Q: The target is superoxide dismutase from Bacillota: MDKLVAKKYNLVLRGISQRTLEEHYKLYNGYVDKTNEIREKLKTVDRSKANASYSEYRELKLEETYNLDGVKLHELYFENLGGPSGAPDGIIASMIAFDFGSFENWKEDFIACGIASRGWTVLCFDPLDLKLHNYLQDFHNQGVVSRTIPLLVLDTYEHAYFIDYGSDKKSYIEAFMNNIKWEEVNKRVTSWIEMHSF

The starting binder is this nanobody: QWQLVESGGGLVQAGGSLRLSCTASGRPIIGDLMGWYRQTAGNEREWVAFILLRRRTKYADSVKGRFTISRDNAKNTVYLQMNSLKPEDTAVYYCARLRYKGDKPYSVDYWGQGTPVTVSS

In silico complex, binder last:
Amino acid sequence: MDKLVAKKYNLVLRGISQRTLEEHYKLYNGYVDKTNEIREKLKTVDRSKANASYSEYRELKLEETYNLDGVKLHELYFENLGGPSGAPDGIIASMIAFDFGSFENWKEDFIACGIASRGWTVLCFDPLDLKLHNYLQDFHNQGVVSRTIPLLVLDTYEHAYFIDYGSDKKSYIEAFMNNIKWEEVNKRVTSWIEMHSF
Amino acid sequence: QWQLVESGGGLVQAGGSLRLSCTASGRPIIGDLMGWYRQTAGNEREWVAFILLRRRTKYADSVKGRFTISRDNAKNTVYLQMNSLKPEDTAVYYCARLRYKGDKPYSVDYWGQGTPVTVSS
Repeated sequence: MDKLVAKKYNLVLRGISQRTLEEHYKLYNGYVDKTNEIREKLKTVDRSKANASYSEYRELKLEETYNLDGVKLHELYFENLGGPSGAPDGIIASMIAFDFGSFENWKEDFIACGIASRGWTVLCFDPLDLKLHNYLQDFHNQGVVSRTIPLLVLDTYEHAYFIDYGSDKKSYIEAFMNNIKWEEVNKRVTSWIEMHSF
Repeated sequence: QWQLVESGGGLVQAGGSLRLSCTASGRPIIGDLMGWYRQTAGNEREWVAFILLRRRTKYADSVKGRFTISRDNAKNTVYLQMNSLKPEDTAVYYCARLRYKGDKPYSVDYWGQGTPVTVSS
């Protein structure tokens, strides 16, 4: 397995400070480093001692998913930020209208999902029903709906907003909504369509 | 420059069926939101059906259960199967590519030339 390399981001956002972005990037970098450390340890772990109650193998496999999903979700989060304020156009706008009736109906549900979550809120595409869904996750590696594709990722951990907003999570979510890079969200959908027959 | 070309219109008796085709040239329509509209003399074009992805469809109430929109991405073609036709279905039928822009309803960014359908009583 090749080592993960942390990506670099040069974001300037409205309502999310450079201090918050710098501290958030440090956490992301930590997940990259820890994932690489865990994968290195997995090369030599004693598999004969694997045990569901407690074992080094079990601990490494659990923490692998936590840290790797920490990497993946933070990359998706950073990469879907830095866009202009407003509603989307393109294929994602058509899909939102089909599945939620309007952009405003989707936005209301997504914000409610964000307020309700303790980790992540994710607009997902499910290839089985060909629909969009808003889902929440309480941890990086918990609450993932199998076979769904994350299209828009909102970090709702306190580390994402506490420097700027304290306990005012709703104002943070509103700031996030004003920074969405809908072009990136459209690319995620389009890439999936081009790679798969529908 | 790519374009949409409809075919399959004509004269049919009430209760009959027609299949309209809309073939795109110049670029693939896979992943595009496609639709059919119709227009009677002196009126605005009215929405008939949408198709998103392979099989996500919506229909106007006046055609539900009688019309079926489908697509064949390999042929770059969208179809409208019209069954149990009524004289009220008489119109020029247009194929369209749509986009949803911001909070605005579906907007057509490309129209076909239209194909006339006449349903006689």

Every structure and binding effect here is a computed prediction, not a measurement.

With L53Q/R54H, does the binder become less sticky toward the target?

A: Yes, it is predicted to be less sticky. Binder L53 rests against target F125, L130 and I193, and binder R54 against target F198. The mutant cannot be placed reliably. Polar glutamine may suit that greasy patch poorly, though either edit could be responsible.

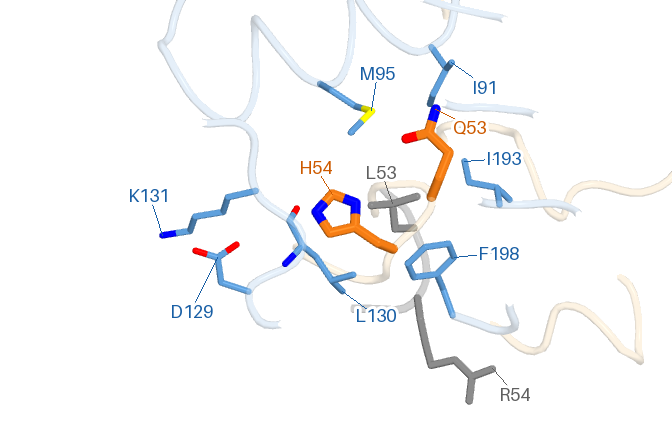
L53Q/R54H overlaid on the baseline pose near target L130, I193 and F198, with old side chains gray, new ones orange and target residues blue. These views use one predicted model apiece and draw its polar contacts as dashes; the text follows the consensus of the predictions, so the two can differ.

Q: How does R54K/Y100H look for binding?

A: Promising: predicted binding improves, and this becomes the baseline. In CDR3, histidine keeps tyrosine's contacts with target A93 and A97 and adds packing and a hydrogen bond with S94. Binder position 54 loses its contact with target F198. The new bond plausibly helps, but this pair cannot separate the edits.

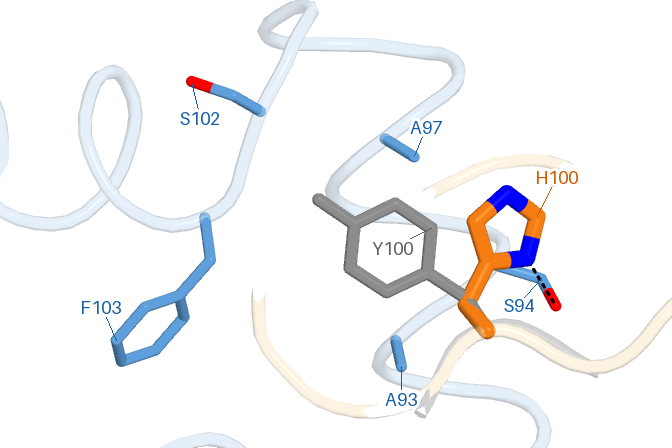
Y100H beside target A93, S94 and A97.

Q: Judge R56L/K58W: does binding drop?

A: Yes, predicted binding drops sharply. In CDR2, R56 forms a salt bridge with target D99 and hydrogen-bonds to the L130 backbone, while binder K58 bonds to the backbone of target F98. Hydrophobic replacements probably dismantle this network, and no dependable pose emerges.

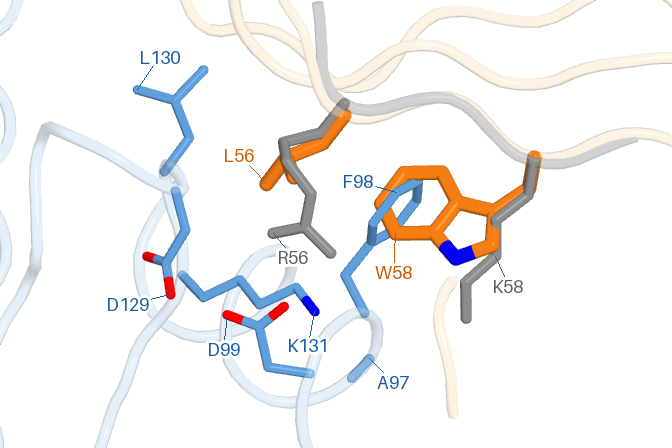
R56L/K58W overlaid on the baseline pose near target F98, D99 and L130.

Q: Does F50R/Y106P make the binder less sticky?

A: Yes, less sticky in the prediction. Binder F50 and Y106 both lean on target F98. The mutant's placement is uncertain, but removing their aromatic rings probably leaves that hydrophobic side chain less well covered.

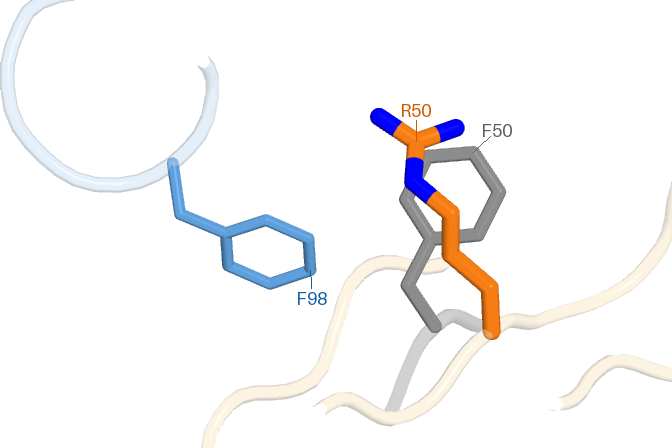
F50R beside target F98.

Q: How does I30D/Y106N look?

A: Poor; modelled binding deteriorates. In CDR1, I30 touches target I193 and S197, whereas aspartate keeps only I193. Asparagine at binder position 106 loses tyrosine's contact with target F98. Either loss of packing could matter.

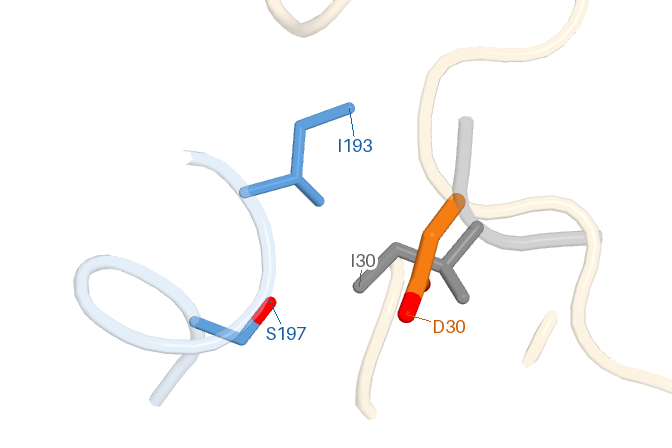
I30D beside target I193 and S197.

Q: Does binding drop with L52W/H100N?

A: Yes, it is predicted to fall steeply, with no trustworthy pose. Binder L52 nestles against target S94, M95 and F98, where tryptophan may be too bulky. Asparagine may also fail to reproduce binder H100's hydrogen bond to target S94.

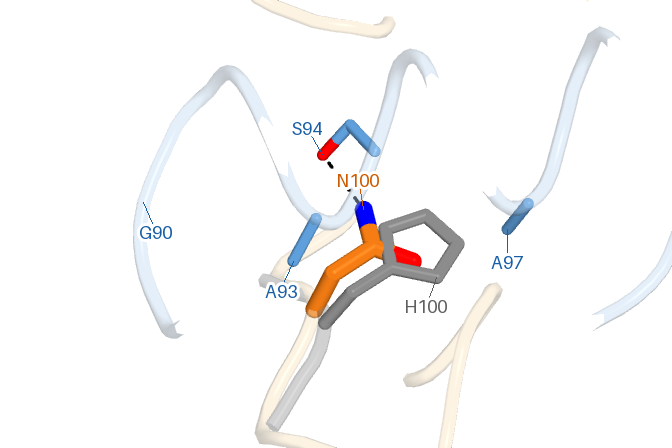
H100N beside target A93, S94 and A97.

Q: Is the I30R/L52E mutant less sticky?

A: Yes, it is expected to be far less sticky, and its position is unresolved. Glutamate would bring a charge against the nonpolar target M95 and F98, which is probably costly. Arginine may also disturb binder I30's packing site at target I193 and S197.

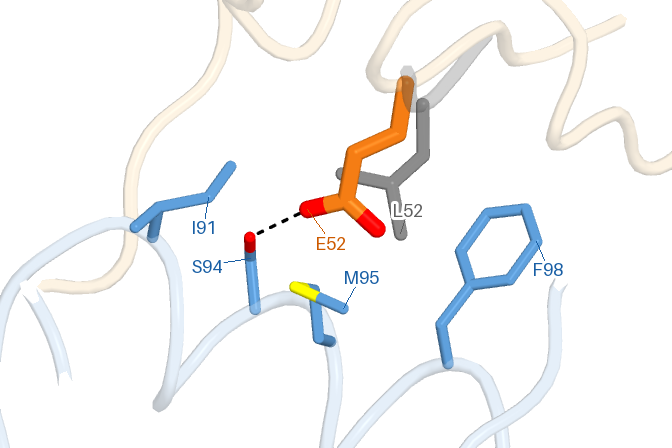
L52E beside target S94, M95 and F98.

Q: What is the outlook for L53M/G102N?

A: Poor; predicted binding weakens. Methionine keeps leucine's contacts with target F125 and I193 and also reaches M95 and W192. However, binder G102's backbone hydrogen bond to target P88 disappears. Glycine may permit a loop shape worth more than the extra packing.

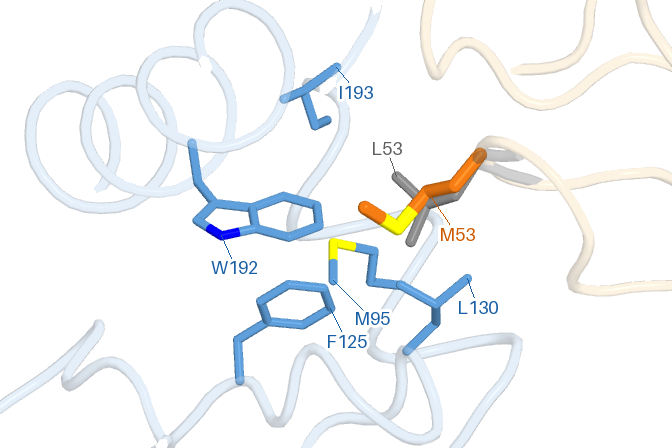
L53M among target M95, F125, W192 and I193.

Q: Judge L53I/R56E: does binding fall?

A: Yes, computed binding falls a long way, leaving no reliable pose. Glutamate replaces binder R56's attraction to target D99 with likely repulsion. Isoleucine's different branching could also alter the fit against target F125 and I193.

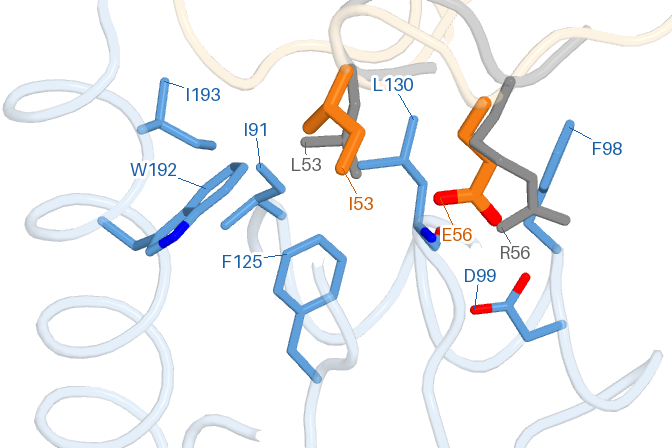
L53I/R56E near target D99, F125, L130 and I193.

Q: With L52W/R55W, does the binder lose stickiness?

A: Yes, a great deal in the prediction, and it cannot be placed with confidence. Binder R55 lies against target L130, and binder L52 against target S94, M95 and F98. Both mutants carrying W52 fare badly, which suggests crowding, although neither isolates that edit.

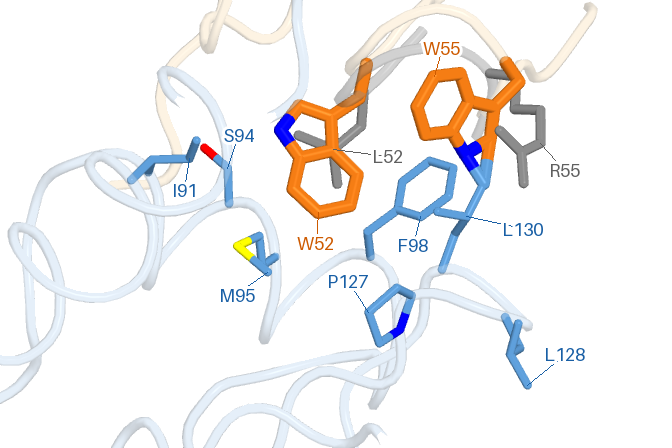
L52W/R55W near target M95, F98 and L130.

Q: How does H100Q/D103W look for binding?

A: Unfavorable; modelled binding declines. Tryptophan reaches target A87, F103 and E104, and binder I30 gains target F198. But glutamine retains only target A93, losing the S94 hydrogen bond. Binder L52, G102 and Y106 also lose contact with target S94, P88 and F98, respectively. The new packing apparently cannot compensate.

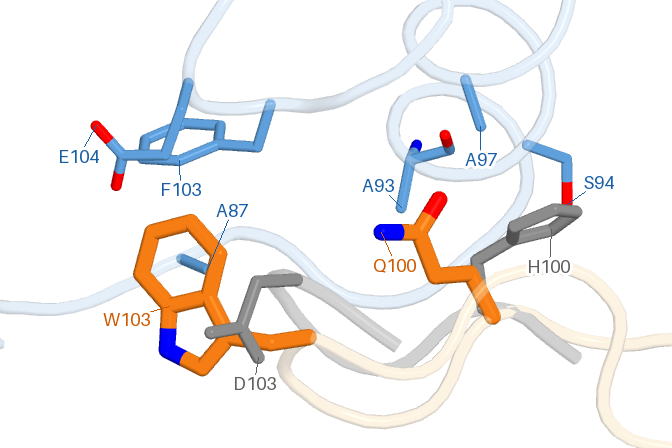
H100Q/D103W near target A87, A93, S94, F103 and E104.

Q: Judge I30K/L52I: does binding drop?

A: No, predicted binding climbs, and both edits join the baseline. Lysine forms a salt bridge with target E194 in place of packing on I193 and S197, while isoleucine preserves the contacts with S94, M95 and F98. Binder K54 and N73 pick up target F198, though binder F50 and Y106 let go of target F98. The charge pairing may help, but so may isoleucine's shape.

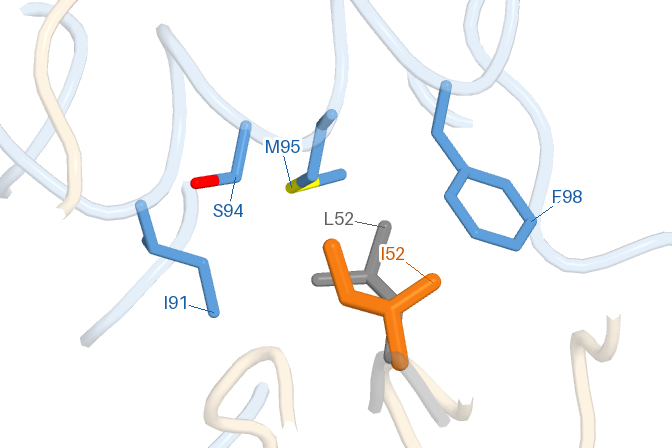
L52I beside target S94, M95 and F98.

Q: Does R56Y leave the binder less sticky?

A: Yes, far less by prediction, with no convincing pose. This lone edit shows the importance of binder R56, despite its nearness to the positive target K131. Tyrosine could offer packing against target F98 and L130, but cannot form the salt bridge with D99.

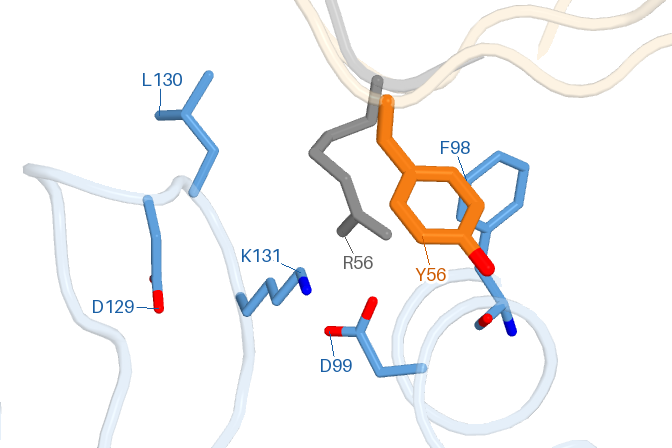
R56Y overlaid on the baseline pose near target F98, D99, L130 and K131.

Q: How does K58V look?

A: Very poor; predicted binding deteriorates greatly, and the pose is uncertain. Binder K58 both lies against target F98 and hydrogen-bonds to its backbone. Valine's short side chain has no donor and probably lacks the reach.

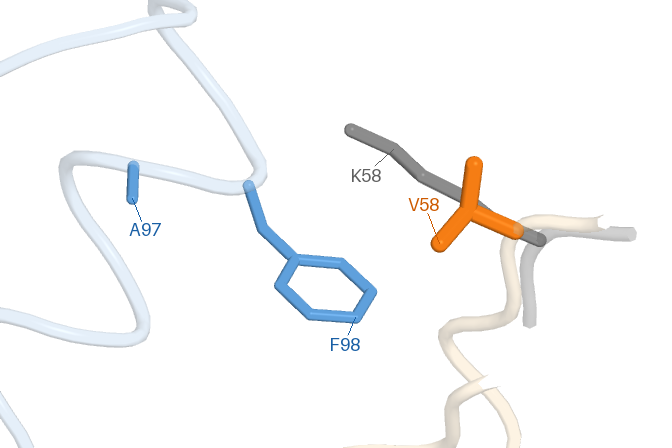
K58V beside target A97 and F98.

Q: Does binding drop with G31L?

A: No, computed binding rises, and the edit enters the baseline. Glycine in CDR1 only grazes the target, whereas leucine settles against target I91, T190 and I193, probably covering an underused, largely nonpolar patch. Binder F50 regains target F98 and binder Y106 bonds to the backbone of target A97, while binder N73 leaves target F198.

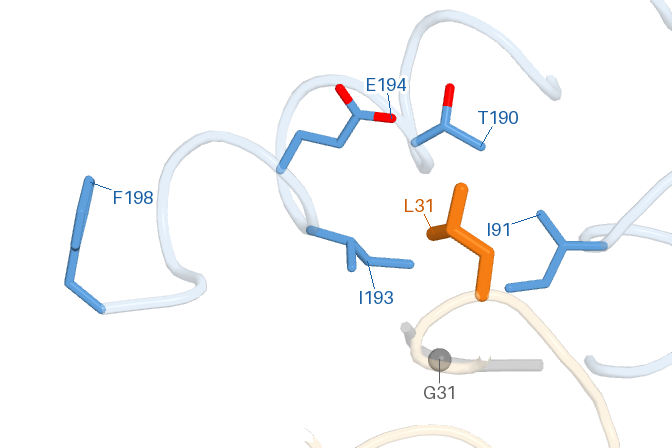
G31L beside target I91, T190 and I193.

Q: With H100Y, does the binder become less sticky?

A: Yes, restoring tyrosine is predicted to make it less sticky. In this baseline, histidine fits against target G90, I91 and S94, with a hydrogen bond to S94 and a backbone bond to G90. Tyrosine touches only target A93 and A97, and the binder loses F50's packing and Y106's hydrogen bond. This isolates a preference for histidine, perhaps because its compact polar ring fits closer.

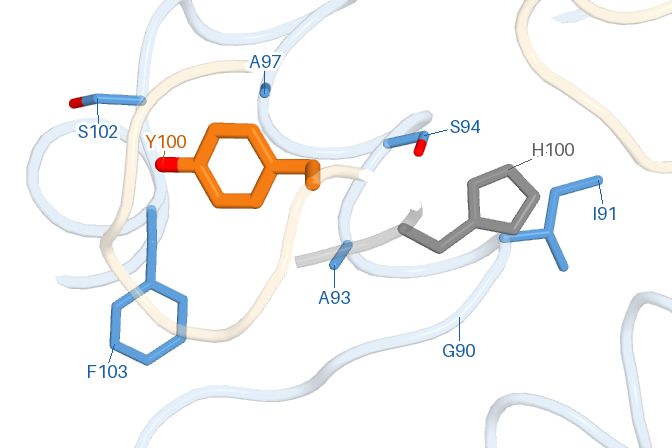
H100Y near target G90, A93, S94 and A97.

Q: How does R55T/D103G look for binding?

A: Poor; modelled binding weakens. Binder R55 hydrogen-bonds to the backbone of target L128 and rests on L130, whereas threonine merely brushes L130. Glycine gives up a faint contact with target A87. Binder H100 also shifts from target G90 and I91 toward A93, so the cost could arise in either loop.

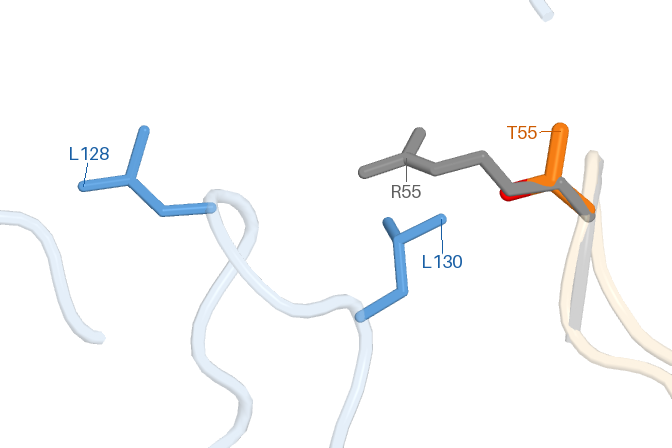
R55T beside target L128 and L130.

Q: Which design comes out best overall?

A: The one carrying I30K/G31L/L52I/R54K/Y100H. It is predicted to bind far better than the start, with moderate confidence in its interface.

Its sequence is: QWQLVESGGGLVQAGGSLRLSCTASGRPIKLDLMGWYRQTAGNEREWVAFIILKRRTKYADSVKGRFTISRDNAKNTVYLQMNSLKPEDTAVYYCARLRHKGDKPYSVDYWGQGTPVTVSS

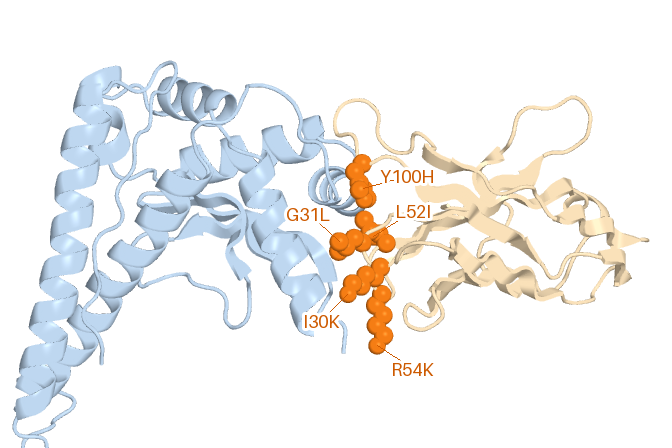
The final complex, with the target pale blue, the binder pale orange and side chains that differ from the start as orange spheres.

Q: What does this target want from a binder?

A: The predictions favor a hydrophobic center held by precise polar contacts. In CDR2, they favor long, positive side chains: R56 for target D99 and the L130 backbone, K58 for the target's F98 backbone and, less certainly, R55 for its L128 backbone. Binder L33, F50 and a medium aliphatic residue at 52 surround target F98, while binder L31 and L53 cover the patch around target I91, F125 and I193.

In CDR3, they favor histidine at 100 against target S94 and G90, with binder K101 pairing with target D89 and binder G102 bonding to target P88. Lysine at binder position 30 is compatible, but in the final model it bonds to target S197 instead of E194, so its salt bridge is doubtful.

The predictions argue against replacing binder R56 or K58 and, from paired edits only, against bulk or charge at 52 and removing the rings at 50 and 106. They also disfavor extra packing that comes at the expense of existing hydrogen bonds.